The target is the DNA-directed DNA polymerase of Trichomonas vaginalis, possibly a single domain of it.

Target sequence: MLSDNMKQKSKKKLIADFDTVSLYPSAIARLYTLEGIPKVLKDEMLSTEYLMRHLFDDDQKEPIGEKFMSGFFVLIKITEIGIPRHFHLIVCDPELNPELNVPRSSNTCCLMYVDHITLQDLIKYQGVKCEVLQGYYYDGNRDMRIRDEVKKLFELKLKV

Starting minibinder sequence: MLSKEEMKEELLKALDRIMESKNKVFHEEFKEYSKENPDVDYDELLGIFDLQREKAEEAIEIVVQ

This is the structural model for those sequences.
């Protein structure tokens, strides 16, 4: 007889298998870390339009002072969910959303902390609209050492 | 020939080494930053730092599948 923990592992693996195909480019994009101390986003920077333009639009991005944005971490208020999905991109933390009475993993308009990759995924895969309330941005280098380790391991596997 | 679990363990070890070195630099840089920015919440910045580790771990699990 399978234990409850084994049933939970099987359920989590099944959910991950569904999400892996749709999120693989995003997982590769996360294979870096950001250098430097994050800086507070000023009021004029608190919108998805500003953040997406300054980080993901190579033709229109501008520096902030002397350096380009390399990433961000923001508190958002989700105001619209265009495509509800069964996978867990939206996380409704009860400590952050004490007035909501919904499960943590429900597709519900809520407050959520996200990094730049997660925000891009929410917009792209769930049609999310949100307000950016506060947060931090980075303007340091991207540290690619972990991505380099992945490439080395895949090259060794292919040589065999 | 590395198994999926051996690859995952090696990548998590590499991530641990990278994040340990960054943690030292983060604490040293924060001391100087906080003098100029007294409103900044250290626990929040540390949480953001830890979130980077968590996101990298998730990415490692996906790419070694």
């Amino acid at each position: 007889m399978l234990s409850d923990n084994m049933k939970q592992k099987s359920k989590k693996k099944l959910i991950a298998d569904f999400d892996t195909v749709s999120l693989y480019p995003s997982a590769i994009a996360r294979l870096y870390t950001l250098e430097g101390i994050p800086k507070v986003l000023k009021d004029e920077m608190l919108s998805t339009e500003y953040l997406m333009r300054h980080l993901f639009d190579d033709d229109q991005k501008e520096p902030i002072g002397e350096k380009f944005m390399s990433g961000f971490f923001v508190l958002i208020k989700i105001t619209e969910i265009g495509i509800p999905r069964h996978f867990h991109l939206i996380v409704c933390d009860p400590e952050l959303n004490p007035e909501l009475n919904v499960p943590r993993s429900s597709n519900t308009c809520c407050l959520m902390y996200v990094d730049h990759i997660t925000l891009q995924d929410l917009i792209k895969y769930q049609g999310v609209k949100c307000e950016v309330l506060q947060g931090y941005y980075y303007d340091g280098n991207r540290d690619m050492r972990i991505r380099d380790e992945v490439k080395k391991l895949f090259e060794l596997k292919l040589k065999v | 020939m590395l198994s999926k679990e051996e690859m995952k363990e090696e990548l998590l070890k590499a991530l641990d080494r990278i994040m340990e070195s960054k943690n030292k630099v983060f604490h040293e840089e924060f001391k100087e930053y906080s003098k100029e920015n007294p409103d900044v919440d250290y626990d929040e910045l540390l949480g953001i730092f830890d979130l980077q580790r968590e996101k990298a771990e998730e990415a490692i699990e996906i790419v070694v599948q």

All structures and outcomes below are computed rather than measured, and real binding may differ.

## Mutant 1

Tyr33 to Asp shortens a side chain in binder helix 1 that rests against target Ile37. The mutant ranks lower than the starting design, which remains the reference. It cannot be placed on the target with confidence, so its contacts are unknown, but a small charged group is probably a poor substitute for a ring beside isoleucine.

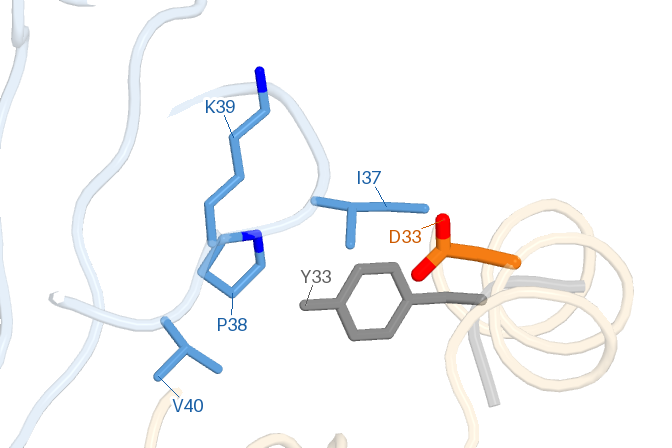
Tyr33 to Asp near target Ile37 to Val40, with the old side chain gray, the new one orange and target residues blue. Dashes in these pictures mark polar contacts in a single prediction; the discussion ignores those that don't recur across predictions.

## Mutant 2

Val63 to Tyr enlarges a residue in binder helix 2 that only grazes target Tyr24, Ala27, Leu31, Val150 and Phe154. Predicted binding is weaker. No reliable binding mode emerges, possibly because the ring is too large for this hydrophobic site.

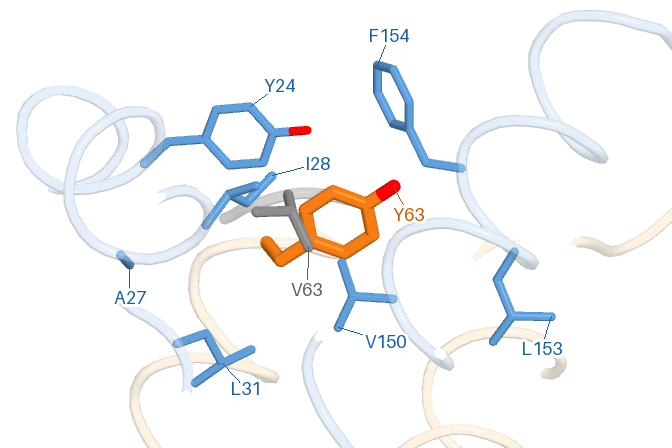
Val63 to Tyr among target Tyr24, Ala27, Leu31, Val150 and Phe154.

## Mutant 3

Gln52 to Trp replaces a helix 2 residue that lies against target Leu34 and hydrogen bonds to its backbone and to target Tyr138. The rank is about the same, and the edit is not kept. Tryptophan contacts target Arg30, Tyr32, Thr33, Leu34, Asp115 and His116, and bonds to the Tyr32 backbone. The wider contact may only compensate for losing the original hydrogen bonds.

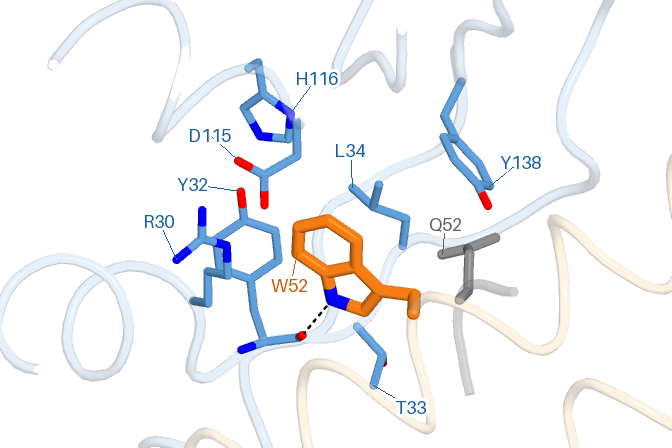
Gln52 to Trp with target Arg30, Tyr32, Leu34, Asp115 and Tyr138.

## Mutant 4

Leu45 to Phe puts a ring where helix 2 meets target Ile37, Pro38 and Tyr136. Predicted binding is essentially unchanged, so leucine stays. Phenylalanine touches the same residues, which suggests that leucine already covers this patch adequately.

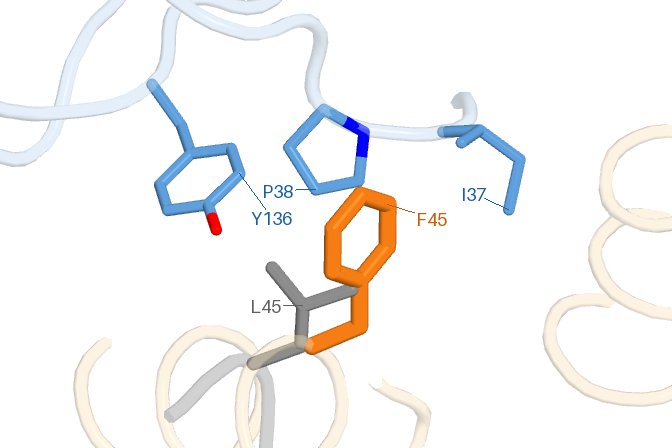
Leu45 to Phe beside target Ile37, Pro38 and Tyr136.

## Mutant 5

Glu29 to Asp trims an acidic helix 1 side chain that contacts target Ile37. The mutant ranks level with the reference and is set aside. Aspartate keeps both the charge and the contact, so the extra methylene seems to matter little.

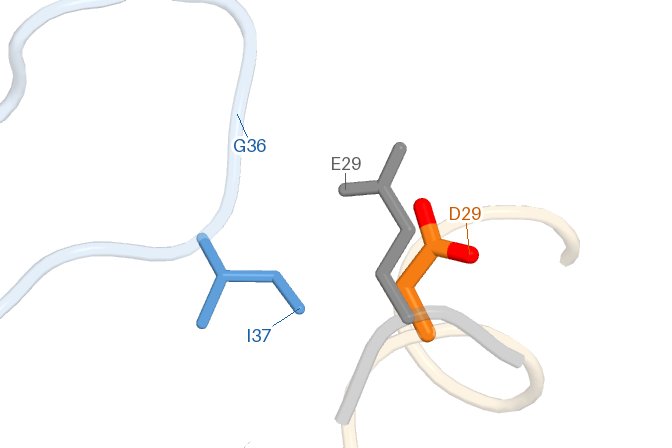
Glu29 to Asp near target Gly36 and Ile37.

## Mutant 6

Phe30 to Met exchanges a helix 1 ring, also lying on target Ile37, for a flexible chain. This mutant ranks higher and becomes the reference. Methionine retains the contact, while binder Lys55 now reaches target Asp115. It may fit the branched isoleucine more easily, although the contacts do not clearly explain the gain.

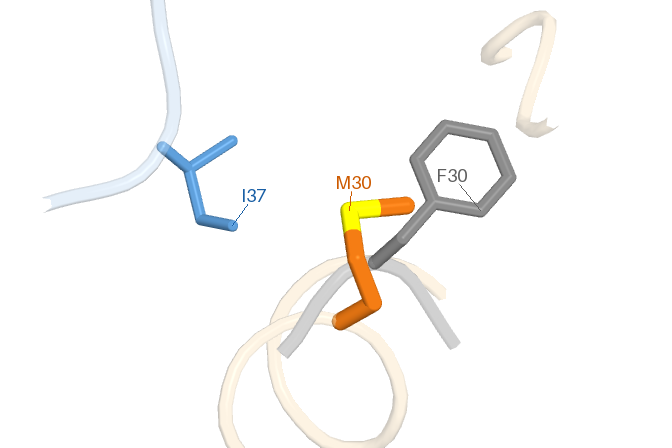
Phe30 to Met beside target Ile37.

## Mutant 7

Met19 to Arg adds a positive charge at a helix 1 position in marginal contact with target Thr33. The result ranks worse than the reference. Arginine finds no consistent partner, and new contacts elsewhere, such as binder Tyr33 with target Lys39, do not make up for the edit. An unpaired charge at the edge of the interface may be the cost.

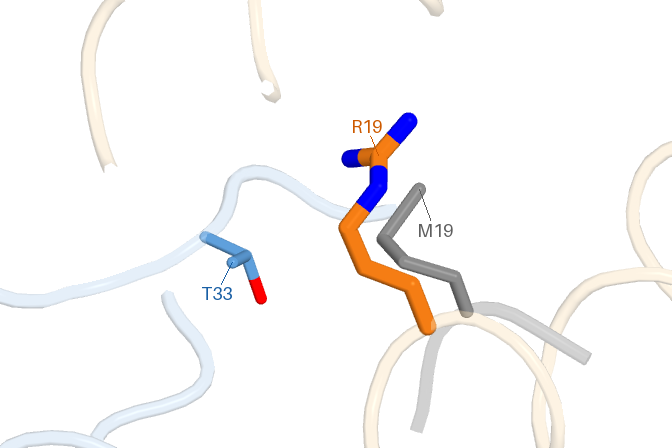
Met19 to Arg near target Thr33.

## Mutant 8

Ile48 to Met removes the branch from a helix 2 residue seated on target Phe73 and Tyr136. The ranking hardly moves, and isoleucine is retained. Methionine additionally reaches target Pro38 and Tyr138, while binder Lys55 loses target Asp115. This largely aromatic surface appears to accept either hydrophobic shape.

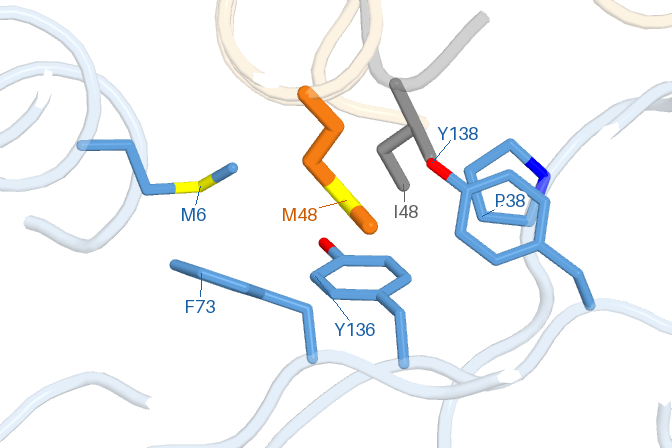
Ile48 to Met with target Pro38, Phe73, Tyr136 and Tyr138.

## Mutant 9

Ile18 to Phe adds bulk where helix 1 leans on target Arg145 and Ile146. Predicted binding is similar, leaving the reference as it is. The ring keeps these neighbours and extends to target Glu149, a charged residue that probably offers little hydrophobic surface to bury.

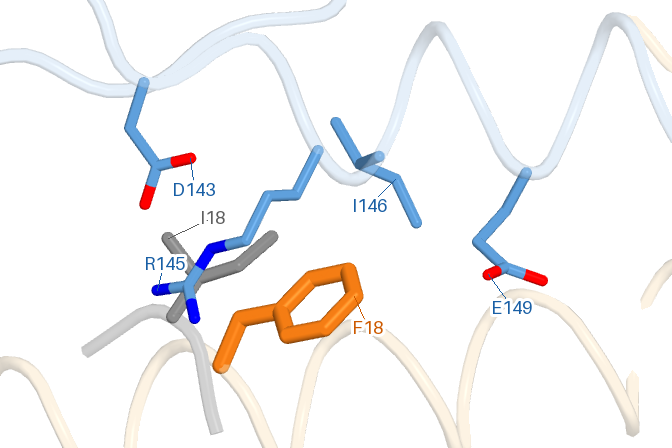
Ile18 to Phe near target Arg145, Ile146 and Glu149.

## Mutant 10

Lys22 to Tyr alters a helix 1 residue that contacts and hydrogen bonds to target Thr33 and forms a salt bridge with target Asp143. Predicted binding is stronger, and Tyr22 joins Met30 in the reference. Tyrosine hydrogen bonds to both partners and also lies along target Leu34 and Glu35. Binder Phe26 gains contact with target Glu35 and Gly36, although binder Gln52 loses its bond to target Tyr138. Covering more of the target loop while still satisfying polar groups probably outweighs the lost salt bridge.

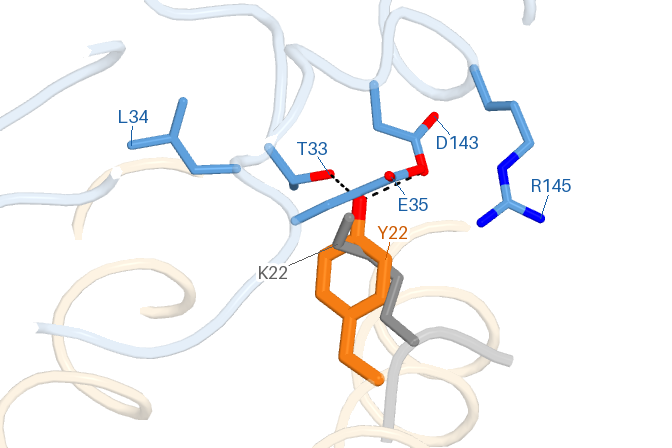
Lys22 to Tyr with target Thr33, Leu34, Glu35 and Asp143.

## Mutant 11

Ile48 to Val shrinks the helix 2 residue that now touches target Pro38, Phe73 and Tyr136. There is no appreciable change in rank, and the edit is dropped. Valine gives up target Phe73 and picks up Tyr138. Together with the methionine result, this suggests a site tolerant of modest changes in hydrophobic size.

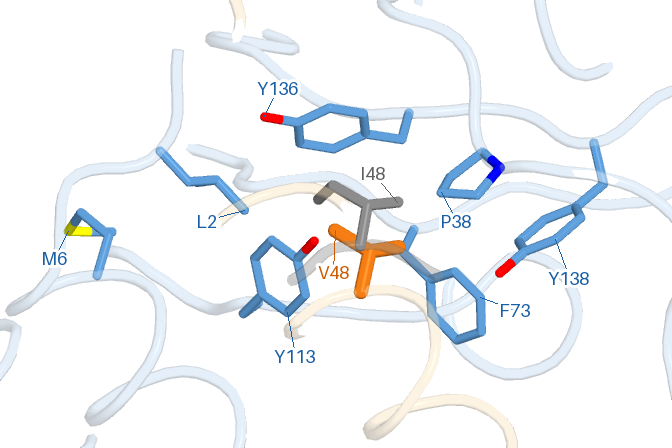
Ile48 to Val among target Pro38, Phe73, Tyr136 and Tyr138.

## Mutant 12

Ile62 to Trp places a large ring near the end of helix 2, where isoleucine meets target Leu23 and Ala27. The mutant ranks about equally and is not adopted. Tryptophan touches target Phe18 and Ala27, while binder Ala59 loses its contact with Ala27. Packing seems to be rearranged without net benefit.

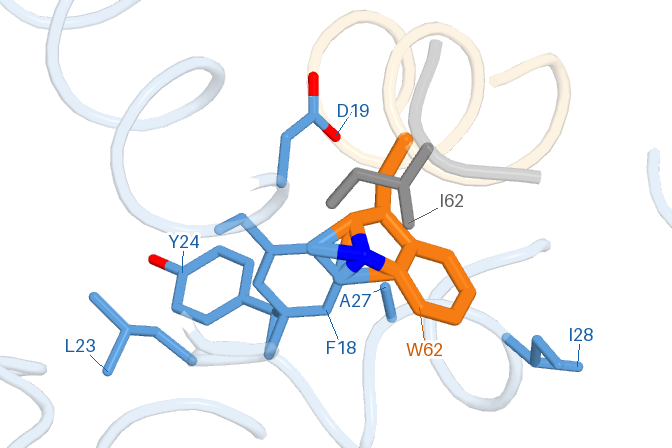
Ile62 to Trp near target Phe18, Leu23 and Ala27.

## Mutant 13

Ala59 to Arg lengthens a small helix 2 residue that sits against target Ala27 and Arg30. Predicted binding is much stronger, and the edit is carried into the reference. Arginine forms a salt bridge with target Asp115, lies against Ile117 and hydrogen bonds to Thr118, while binder Ile62 loses target Ala27. The likely reason is reach combined with matching chemistry: the long chain provides packing and delivers its charge to partners beyond the range of alanine.

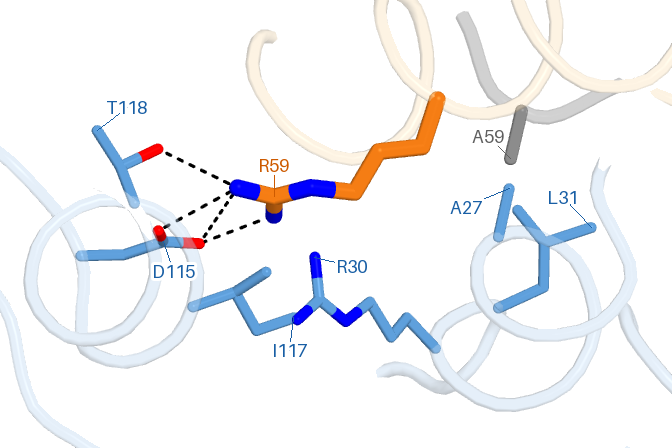
Ala59 to Arg with target Ala27, Arg30, Asp115, Ile117 and Thr118.

## Mutant 14

Leu15 to Ile moves the branch point of a helix 1 residue that lightly brushes target Thr33 and Ile146. The mutant ranks lower. Isoleucine settles on target Ile146, but binder Met7 loses target Lys157 and binder Val63 loses target Val150. Branching next to the backbone suits helices less well and may shift how the binder sits.

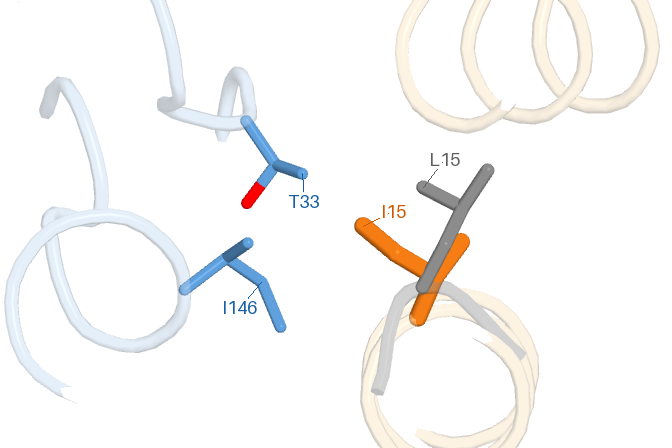
Leu15 to Ile near target Thr33 and Ile146.

## Mutant 15

Leu51 to Met changes a helix 2 residue in contact with target Phe73 and Tyr113. Predicted binding stays about level, and the reference keeps leucine. Methionine meets the same rings, so the two side chains appear interchangeable here.

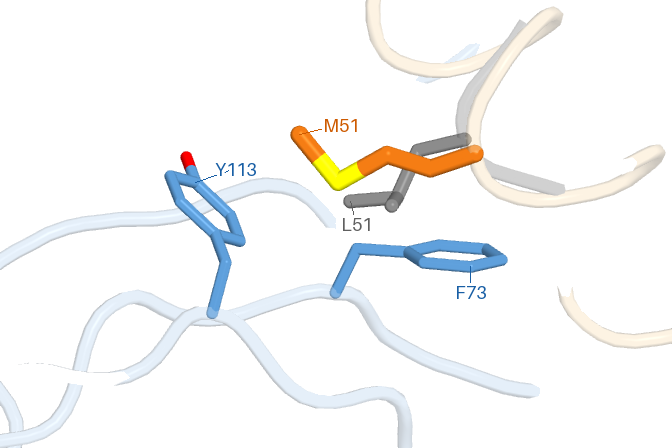
Leu51 to Met beside target Phe73 and Tyr113.

## Mutant 16

Val63 to Ile adds a carbon to the helix 2 residue now nestled among target Ala27, Ile28, Leu31 and Val150. It ranks worse than the reference. Isoleucine trades target Val150 for Phe154 and keeps the other neighbours. Since tyrosine also lowers the rank, albeit in an earlier background, the site probably has little room beyond valine.

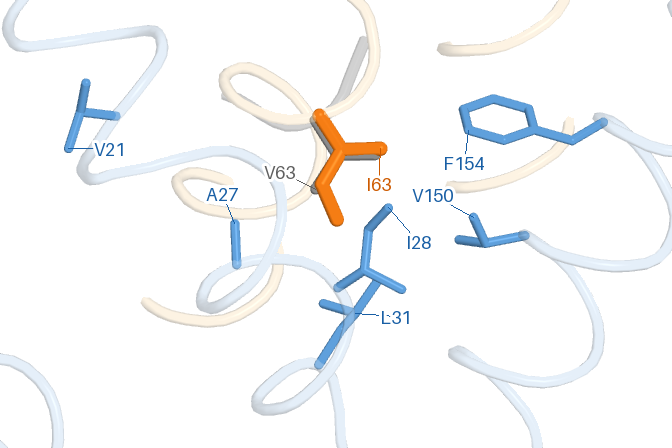
Val63 to Ile among target Ala27, Ile28, Leu31, Val150 and Phe154.

## Final design

The best design is mutant 13, which combines Phe30 to Met, Lys22 to Tyr and Ala59 to Arg. It ranks far higher than the starting design, and its interface is predicted with confidence.

Final sequence: MLSKEEMKEELLKALDRIMESYNKVFHEEMKEYSKENPDVDYDELLGIFDLQREKAEERIEIVVQ

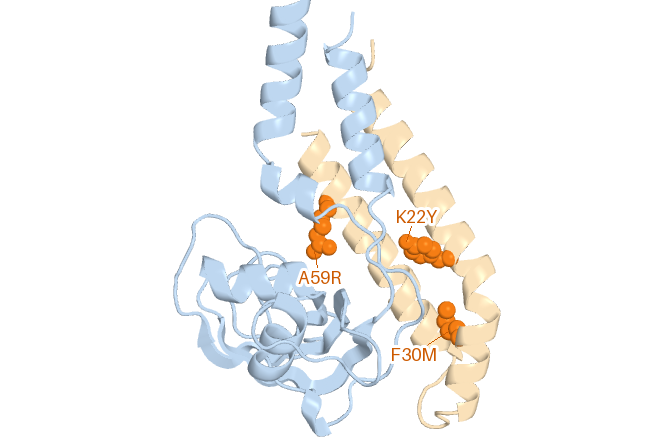
The final complex, with the target pale blue, the binder pale orange and the side chains that differ from the start as orange spheres.

## What the target favors

The predictions favor side chains that combine packing with well-matched polar contacts. The largest gain comes from arginine at binder position 59, facing target Asp115, Ile117 and Thr118. Tyrosine is preferred to lysine at binder position 22, where it links target Thr33 and Asp143 and covers the adjoining loop. Around target Ile37, the preferred binder residues are methionine over phenylalanine at 30 and tyrosine over aspartate at 33.

Much of the remaining modelled interface is hydrophobic. Binder Leu45, Ile48 and Leu51 cover target Pro38, Phe73, Tyr113, Tyr136 and Tyr138, and binder Ile18 meets target Arg145 and Ile146. These positions accept the other nonpolar residues tried, without benefit. Binder Met7 and Leu11 lie along the target helix around Leu153, and binder Glu44 hydrogen bonds to target Tyr136, but their preferences are untested.

On the binder, the predictions favor keeping a compact valine at 63 rather than isoleucine or tyrosine, and avoiding isoleucine at 15 and an arginine without a partner at 19. Bulk alone is not rewarded: larger aromatic residues at 18, 45, 52 and 62 leave predicted binding about where it was.